# Antibody Fv variants against 4-aminobutyrate aminotransferase

Target, 4-aminobutyrate aminotransferase from Gammaproteobacteria (possibly a single domain; residues unprefixed): MKDGLLAIAEKHPEIGDVRGLGAMIAIELFEDGDHNKPDAKLTAEIVARARDKGLILLSCGPYYNVLRILVPLTIEDAQIRQGLEIISQCFDEAKQ

Starting Fv (heavy chain H:, light chain L:, each numbered sequentially): VH: QVQLVQSGAEVKKPGSSVKVSCKASGYTFTNYVISWVRQAPGQGLEWIGGIDPKHDVVNYNAKFQGRVTITVDKSTTTAYMELSSLRSEDTAVYFCARVPLPHTDDQEDVWGQGTTVTVSS VL: DIQMTQSPSSLSASVGDRVTITCKASQSVFDWLAWYQQKPGKAPKFLIYAASRRVSGVPDRFSGSGSGTDFTLTISSLQPEDFATYFCQQLFETPSTFGQGTKLEIK

Here is the predicted structure of the unmutated complex.
């Protein structure tokens, strides 16, 4: 999943950092990719759009600009691809 | 000079409300989250909530379950924390703090001086 | 909520000692972990951010390490002014949470 999210980040400069440790992945969002400008509004929009598509994401971080993804250890490759597709769609739609 | 100045001490009766102010100066107010933390006498620190003034995003500790409201007034660069339905266990020093921006080298924290709220009958 | 568990709760040490305080998170907070020093009657003071980065003006004897769930604050040579209570705080998940504190007393 982390490699798939890194690939999505190539298309979306608002994704400033992608981190993973065990079953958890975190994505930091910034205005225009500027690390001095955490983007809590975009983060909330992505959470809402993902929920509408059946993917539950959580927002976190001290500036509320972090998407938290809890990846089950037993997750199947098809579920990973579906999750990545939903995330990519959410970022594409948030542009407009 | 970055500074947070809080309103003065309050003595309150159970069941009433308190509204603590936190006046910010010396920086661009909307660029930083303000958080609220309290400390009961002889106890540790407890996070109450925080607000992002730029995006109007507010988050609360669920422990306070609808008793707390955090707001800002951008024109006066002032943050407010209101705690309602006060109980004796709400007796504490209440601090506001400016949260440093992640991923910057300037990680200096700024705290208000604290506001003592005493709840007694 | 992410629980932060500090060890020990209190500790006595002599000037010049090496002191280690630990903090354990109930789930990963990556490196969004801060350490604070608080002296009686004062607001907390930021020591370490991002688990291991020293805030400007903090003496070199303070260092932080760890990531994920297990974190350590080390004071390499204890000084008399280091008498204080120390807290860790996770800044990853809402609600942000503090460890219960470690009271450090100088013999």
């Amino acid at each position: 999943m982390k490699d798939g999210l890194l690939a999505i980040a190539e298309k979306h400069p608002e994704i400033g950092d992608v981190r993973g440790l065990g079953a958890m992945i975190a994505i930091e969002l910034f205005e225009d990719g500027d690390h001095n400008k955490p983007d809590a509004k975009l983060t909330a929009e992505i959470v809402a759009r993902a929920r509408d598509k059946g993917l539950i994401l959580l927002s976190c971080g001290p500036y509320y600009n972090v998407l938290r993804i809890l990846v089950p250890l037993t997750i199947e490759d098809a579920q990973i691809r579906q999750g990545l597709e939903i995330i990519s769609q959410c970022f594409d739609e948030a542009k407009q | 000079q970055v500074q947070l100045v809080q309103s003065g001490a309050e003595v309150k009766k159970p069941g009433s409300s308190v509204k603590v102010s936190c006046k910010a100066s010396g920086y661009t107010f909307t660029n930083y989250v303000i958080s609220w933390v309290r400390q009961a006498p002889g106890q540790g620190l407890e996070w109450i909530g925080g607000i992002d003034p730029k995006h109007d995003v507010v988050n609360y500790n669920a422990k306070f379950q609808g008793r707390v409201t955090i707001t800002v007034d951008k024109s006066t660069t002032t943050a407010y924390m209101e705690l309602s339905s006060l109980r004796s266990e709400d007796t504490a020093v209440y601090f506001c703090a400016r949260v440093p921006l992640p991923h910057t080298d300037d990680q200096e924290d700024v705290w208000g001086q604290g506001t003592t709220v005493t709840v007694s009958s | 909520d992410i629980q932060m568990t500090q060890s020990p709760s209190s500790l006595s040490a002599s000037v010049g000692d090496r002191v280690t305080i630990t903090c354990k998170a109930s789930q990963s907070v990556f490196d969004w972990l801060a350490w604070y020093q608080q002296k009686p009657g004062k607001a907390p003071k930021f020591l370490i951010y991002a688990a291991s980065r020293r805030v400007s003006g903090v003496p070199d004897r303070f260092s932080g390490s760890g990531s994920g769930t297990d974190f350590t604050l080390t004071i390499s040579s204890l000084q008399p002014e280091d008498f204080a209570t120390y807290f860790c705080q996770q800044l990853f998940e809402t609600p942000s949470t503090f460890g219960q504190g470690t009271k450090l007393e100088i013999k």

All structures and binding effects here are model predictions, and experiments might show otherwise.

Design 1. H:G50L adds a side chain to a CDR-H2 glycine whose backbone hydrogen-bonds to Tyr64. The predicted result is a regression from the starting design. No reliable pose emerges, but leucine may lack room here.

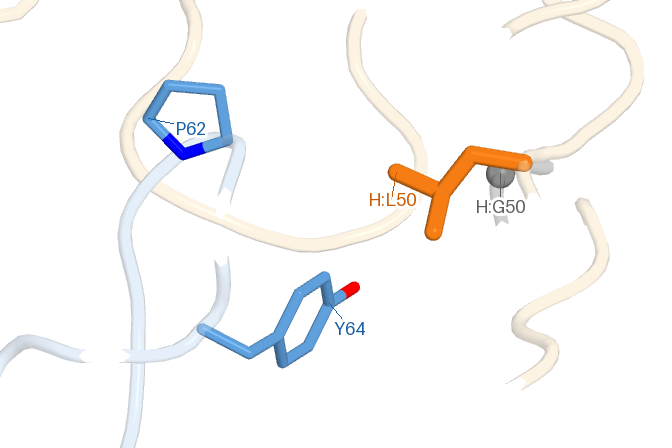
H:G50L is shown near Pro62 and Tyr64, with the old residue gray, the new side chain orange and target residues blue. Throughout, dashed lines are the polar contacts of just the one model drawn; some don't hold up in repeat predictions, and the text doesn't count them.

Design 2. H:V33Y enlarges a CDR-H1 valine that rests against Tyr63 and hydrogen-bonds to it through the backbone. Introducing it lowers predicted affinity. The binding mode is uncertain; a tyrosine ring may crowd Tyr63.

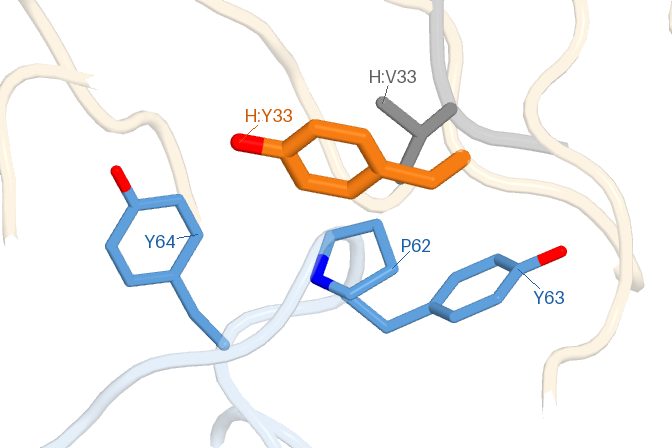
H:V33Y is shown with Pro62, Tyr63 and Tyr64.

Design 3. H:Y32H/L:L91H replaces a CDR-H1 tyrosine that grazes Tyr63 and a CDR-L3 leucine lying against Pro62. This variant is predicted to bind less tightly than the start. Histidine may suit the nonpolar proline ring poorly, but there is no dependable pose, and neither change can be blamed alone.

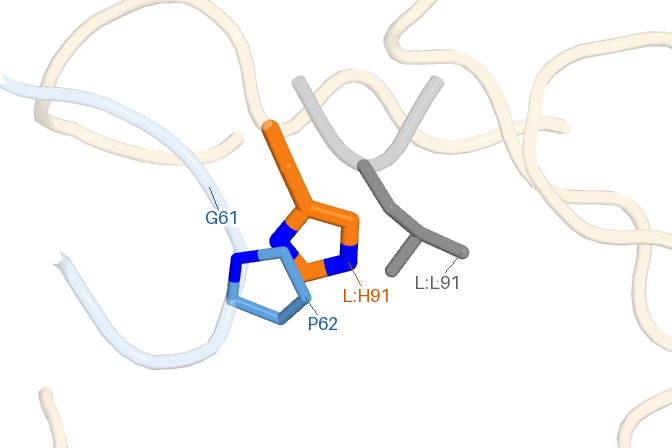
L:L91H is shown with Gly61 and Pro62.

Design 4. L:W32T shrinks the CDR-L1 tryptophan that covers Glu28 and Val66. With it, the binder is expected to bind less tightly. The new contacts are unresolved, though threonine probably cannot span the same surface.

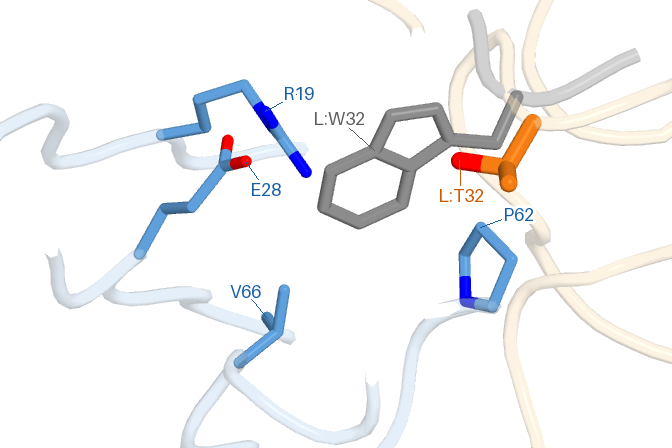
L:W32T is shown with Arg19, Glu28, Pro62 and Val66.

Design 5. H:G50M/L:W32Q puts flexible side chains in place of the glycine bonded to Tyr64 and the tryptophan over Glu28 and Val66. Predicted binding falls below that of the start, still the best design so far. No pose is convincing; crowding, loss of the ring or both could be responsible.

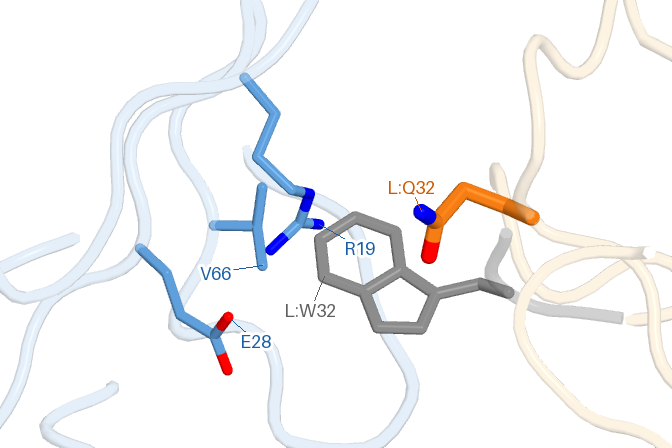
L:W32Q is shown with Arg19, Glu28 and Val66.

Design 6. H:L101N swaps a CDR-H3 leucine touching Pro38 and Tyr63 for a polar residue. Introducing it leaves predicted affinity about unchanged, and it is not kept. The asparagine retains Tyr63 but loses Pro38. Elsewhere, L:Trp32 reaches Arg19 and the H:Gly50 hydrogen bond disappears, suggesting that glycine matters more for its size than for that bond.

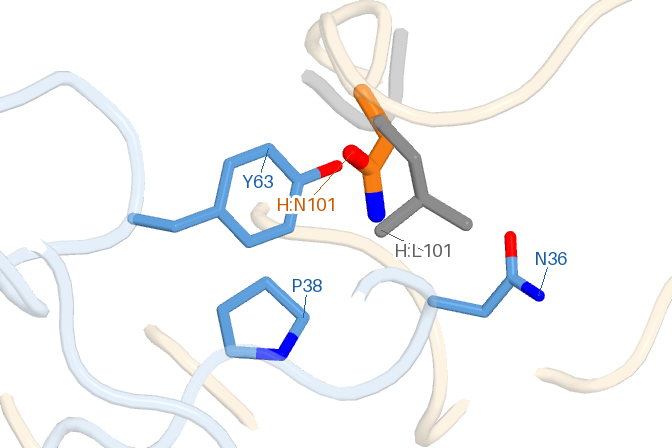
H:L101N is shown with Asn36, Pro38 and Tyr63.

Design 7. H:Y32I replaces the tyrosine that grazes Tyr63. This variant is predicted to bind more tightly and becomes the best design so far. Isoleucine also hardly reaches Tyr63, so the benefit is probably indirect. H:Thr104 gains a hydrogen bond to Asn36 and L:Trp32 meets Arg19 and Ala26, while H:Gly50, H:His55 and L:Phe92 give up contacts.

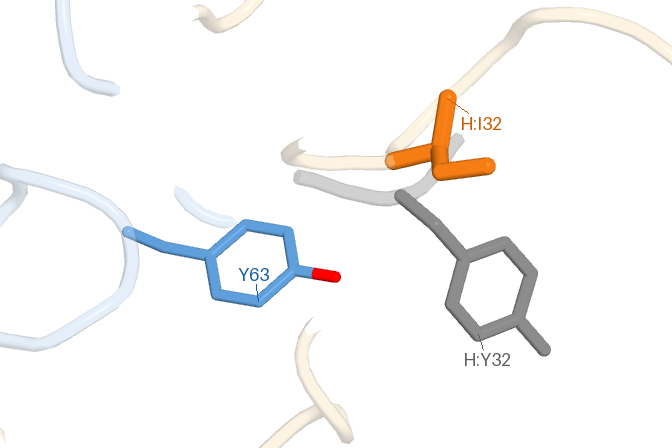
H:Y32I is shown with Tyr63.

Design 8. H:V99I/L:F92W enlarges residues in both CDR3 loops. H:Val99 touches Tyr63 and bonds to it through the backbone; L:Phe92 lies against Met24, Cys60 and Arg68 and shares a backbone hydrogen bond with Gly61. With these changes, the binder is expected to bind far less tightly. No credible pose remains, and either larger residue might overfill a snug site.

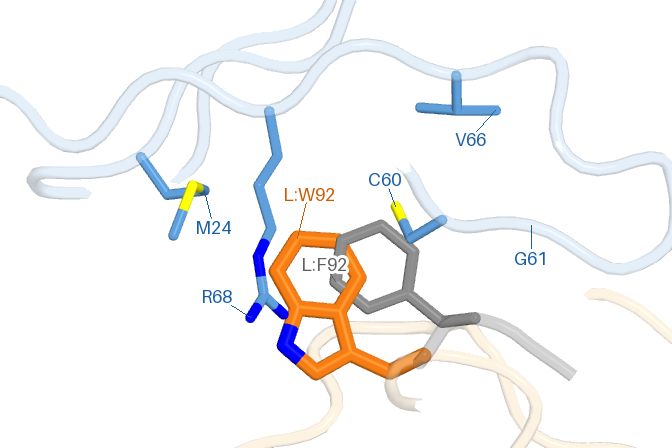
L:F92W is shown with Met24, Cys60, Gly61, Val66 and Arg68.

Design 9. H:D52Y replaces a CDR-H2 aspartate that only brushes Ala40 and Tyr63. The prediction is an improvement on the best design so far, and the change is kept. Tyrosine nestles among Pro38, Ala40, Tyr63 and Tyr64 and hydrogen-bonds to the Pro38 backbone, as H:His55 now does too. A ring likely fills this largely nonpolar patch better than a short, charged side chain.

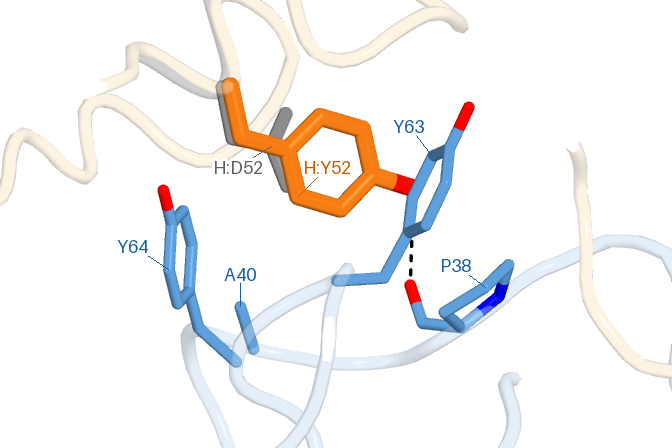
H:D52Y is shown with Pro38, Ala40, Tyr63 and Tyr64.

Design 10. H:I32Y/H:T104K restores tyrosine where isoleucine skims Tyr63 and replaces the CDR-H3 threonine hydrogen-bonded to Asn36. Introducing the pair raises predicted affinity, and both are carried forward. H:Tyr32 stays peripheral, lysine lies against Asn36 without the hydrogen bond, and H:Pro102 shifts from Pro62 to Tyr63. These contacts neither clearly explain the gain nor assign it to one change.

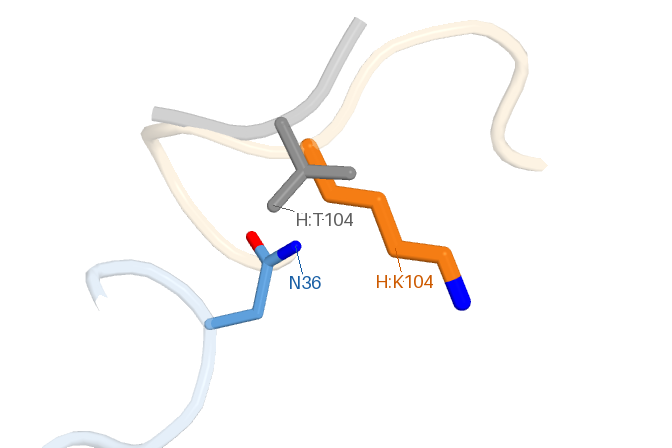
H:T104K is shown with Asn36.

Design 11. H:Y52F removes the hydroxyl that bonds to the Pro38 backbone. This variant is predicted to bind about as tightly as the best design so far, which stands. Phenylalanine keeps the contacts with Pro38, Ala40, Tyr63 and Tyr64, suggesting that the ring supplies most of the benefit.

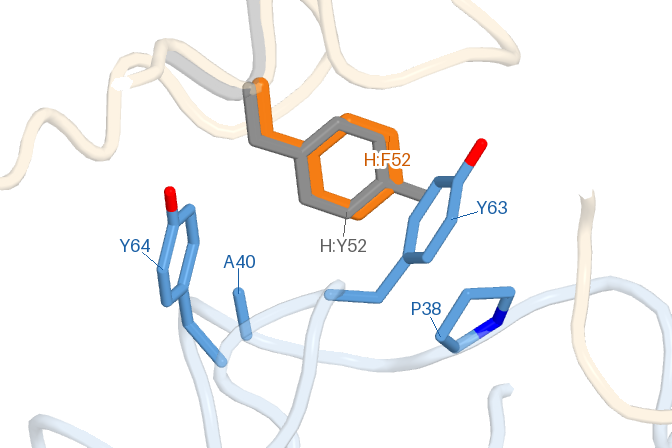
H:Y52F is shown with Pro38, Ala40, Tyr63 and Tyr64.

Design 12. L:E93D shortens the CDR-L3 glutamate that forms a salt bridge with Arg68. With it, the binder is expected to bind about as tightly, and glutamate stays. Aspartate preserves the bridge, so either length appears adequate.

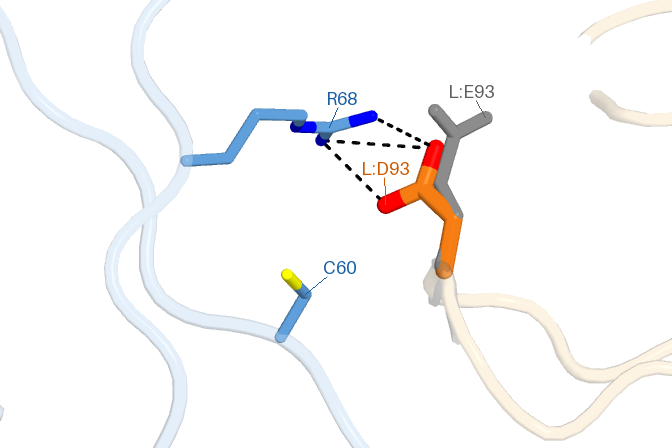
L:E93D is shown with Cys60 and Arg68.

Design 13. H:H103Y/L:L91E changes a CDR-H3 histidine that hydrogen-bonds to Glu28 and touches Phe30 and His35, along with the leucine against Pro62. Predicted binding is essentially level with the best design so far, and neither change is kept. Tyrosine preserves the histidine's contacts and adds a hydrogen bond to Arg19, while glutamate still meets Pro62. The changes may each be neutral or may offset one another.

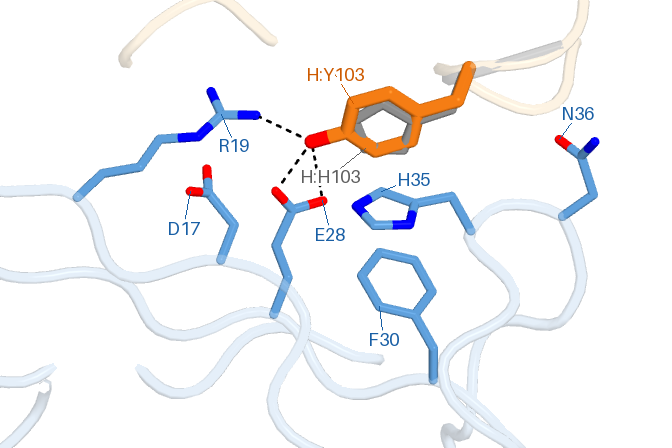
H:H103Y is shown with residues including Arg19, Glu28, Phe30 and His35.

Design 14. H:V57F/L:D31T replaces a CDR-H2 valine against Ala40 and Tyr64 and a CDR-L1 aspartate salt-bridged to Arg19. Introducing them leaves computed affinity much the same, and both are set aside. Phenylalanine additionally reaches Ala44, and threonine hydrogen-bonds to Arg19. Extra packing may compensate for the lost charge pair.

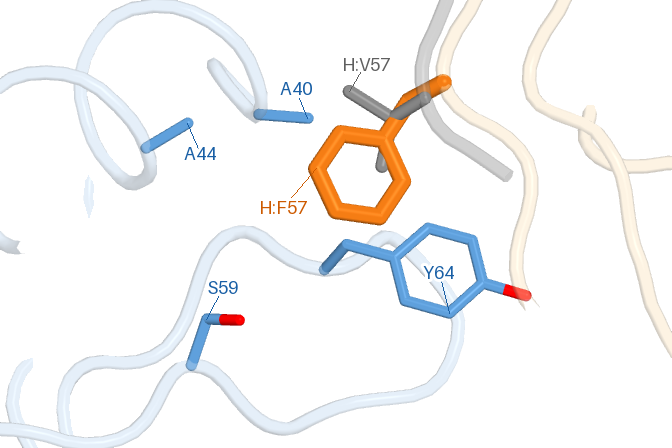
H:V57F is shown with Ala40, Ala44, Ser59 and Tyr64.

Design 15. H:Y52F/H:N59V removes the hydroxyl bonded to Pro38 and replaces a CDR-H2 asparagine resting on Tyr64. This variant is modelled as binding about as tightly as the best design so far and is not adopted. Phenylalanine loses the hydrogen bond and its Tyr64 contact, but valine still touches Tyr64, so that contact seems not to require an amide.

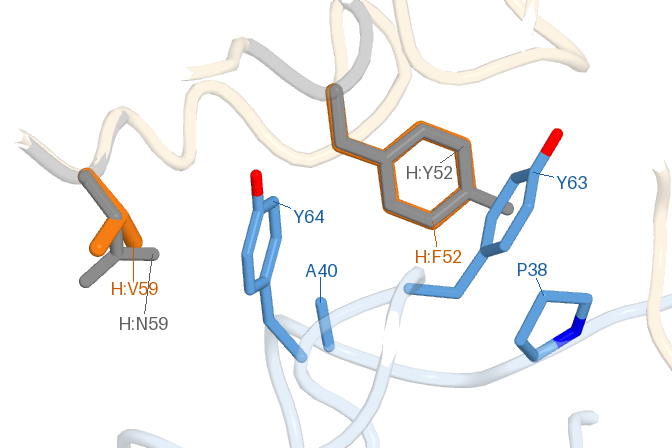
H:Y52F/H:N59V is shown with Pro38, Ala40, Tyr63 and Tyr64.

Design 16. H:K104D reverses the charge of the residue lying against Asn36. With it, the binder is expected to bind less tightly, so lysine stays. Aspartate scarcely reaches Asn36. Its shortness may be the cause, or its charge may be unwelcome on a face bearing Glu28 and Glu31.

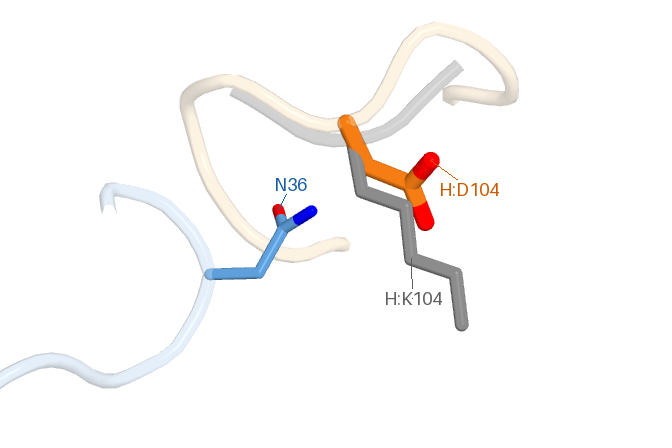
H:K104D is shown with Asn36.

Design 17. H:Y52F/L:W32Y removes the hydroxyl bonded to Pro38 and replaces the tryptophan now spanning Arg19, Ala26, Glu28, Pro62 and Val66. The prediction shows no real difference from the best design so far, and neither change is kept. H:Phe52 retains its ring contacts, while L:Tyr32 touches Pro62 and Val66 and hydrogen-bonds to Arg19 and Glu28. Those bonds may make up for the smaller ring.

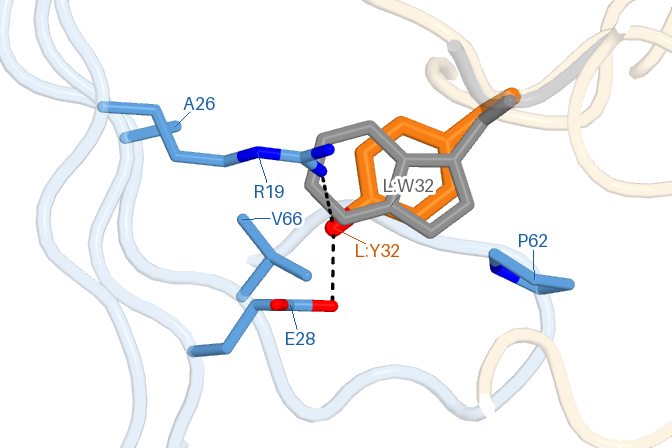
L:W32Y is shown with Arg19, Ala26, Glu28, Pro62 and Val66.

The best overall is design 10, which differs from the start by H:D52Y/H:T104K, since H:Y32I is reversed along the way. It is predicted to bind far better than the start, with moderate confidence in the modelled interface.

Final sequence: VH: QVQLVQSGAEVKKPGSSVKVSCKASGYTFTNYVISWVRQAPGQGLEWIGGIYPKHDVVNYNAKFQGRVTITVDKSTTTAYMELSSLRSEDTAVYFCARVPLPHKDDQEDVWGQGTTVTVSS VL: DIQMTQSPSSLSASVGDRVTITCKASQSVFDWLAWYQQKPGKAPKFLIYAASRRVSGVPDRFSGSGSGTDFTLTISSLQPEDFATYFCQQLFETPSTFGQGTKLEIK

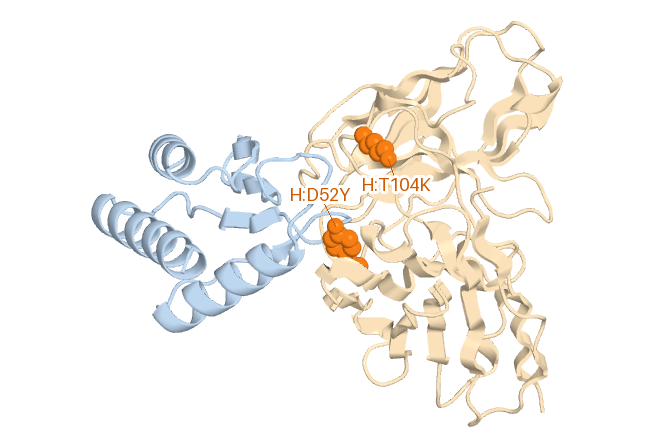
The final complex is shown with the target pale blue, the binder pale orange and the side chains of H:D52Y/H:T104K as orange spheres.

The predictions favor a binder that encloses the target loop from Gly61 to Tyr64. H:Val33 and H:Val99 hold Tyr63 with compact side chains and backbone hydrogen bonds. An aromatic ring at H:52, either tyrosine or phenylalanine, fills the patch between that loop and Pro38 and Ala40. Nearby, H:Lys54 and H:His55 engage Glu31, H:His103 bonds to Glu28, and lysine is preferred to aspartate at H:104, beside Asn36.

On the light chain, the favored designs use aromatic side chains: L:Phe30 over Arg19, Leu21 and Met24, tryptophan or tyrosine at L:32 against Pro62 and Val66, and L:Phe92 against Met24 and Cys60. Either acidic residue at L:93 pairs with Arg68. H:101 appears tolerant, as do H:57 and H:59, though those two are changed only in combinations.

The predictions argue against bulky replacements for H:Gly50, tyrosine at H:33, aspartate at H:52 or H:104, and loss of the ring at L:32. They also disfavor H:Y32H/L:L91H and, most strongly, H:V99I/L:F92W, without showing which member of each pair is responsible.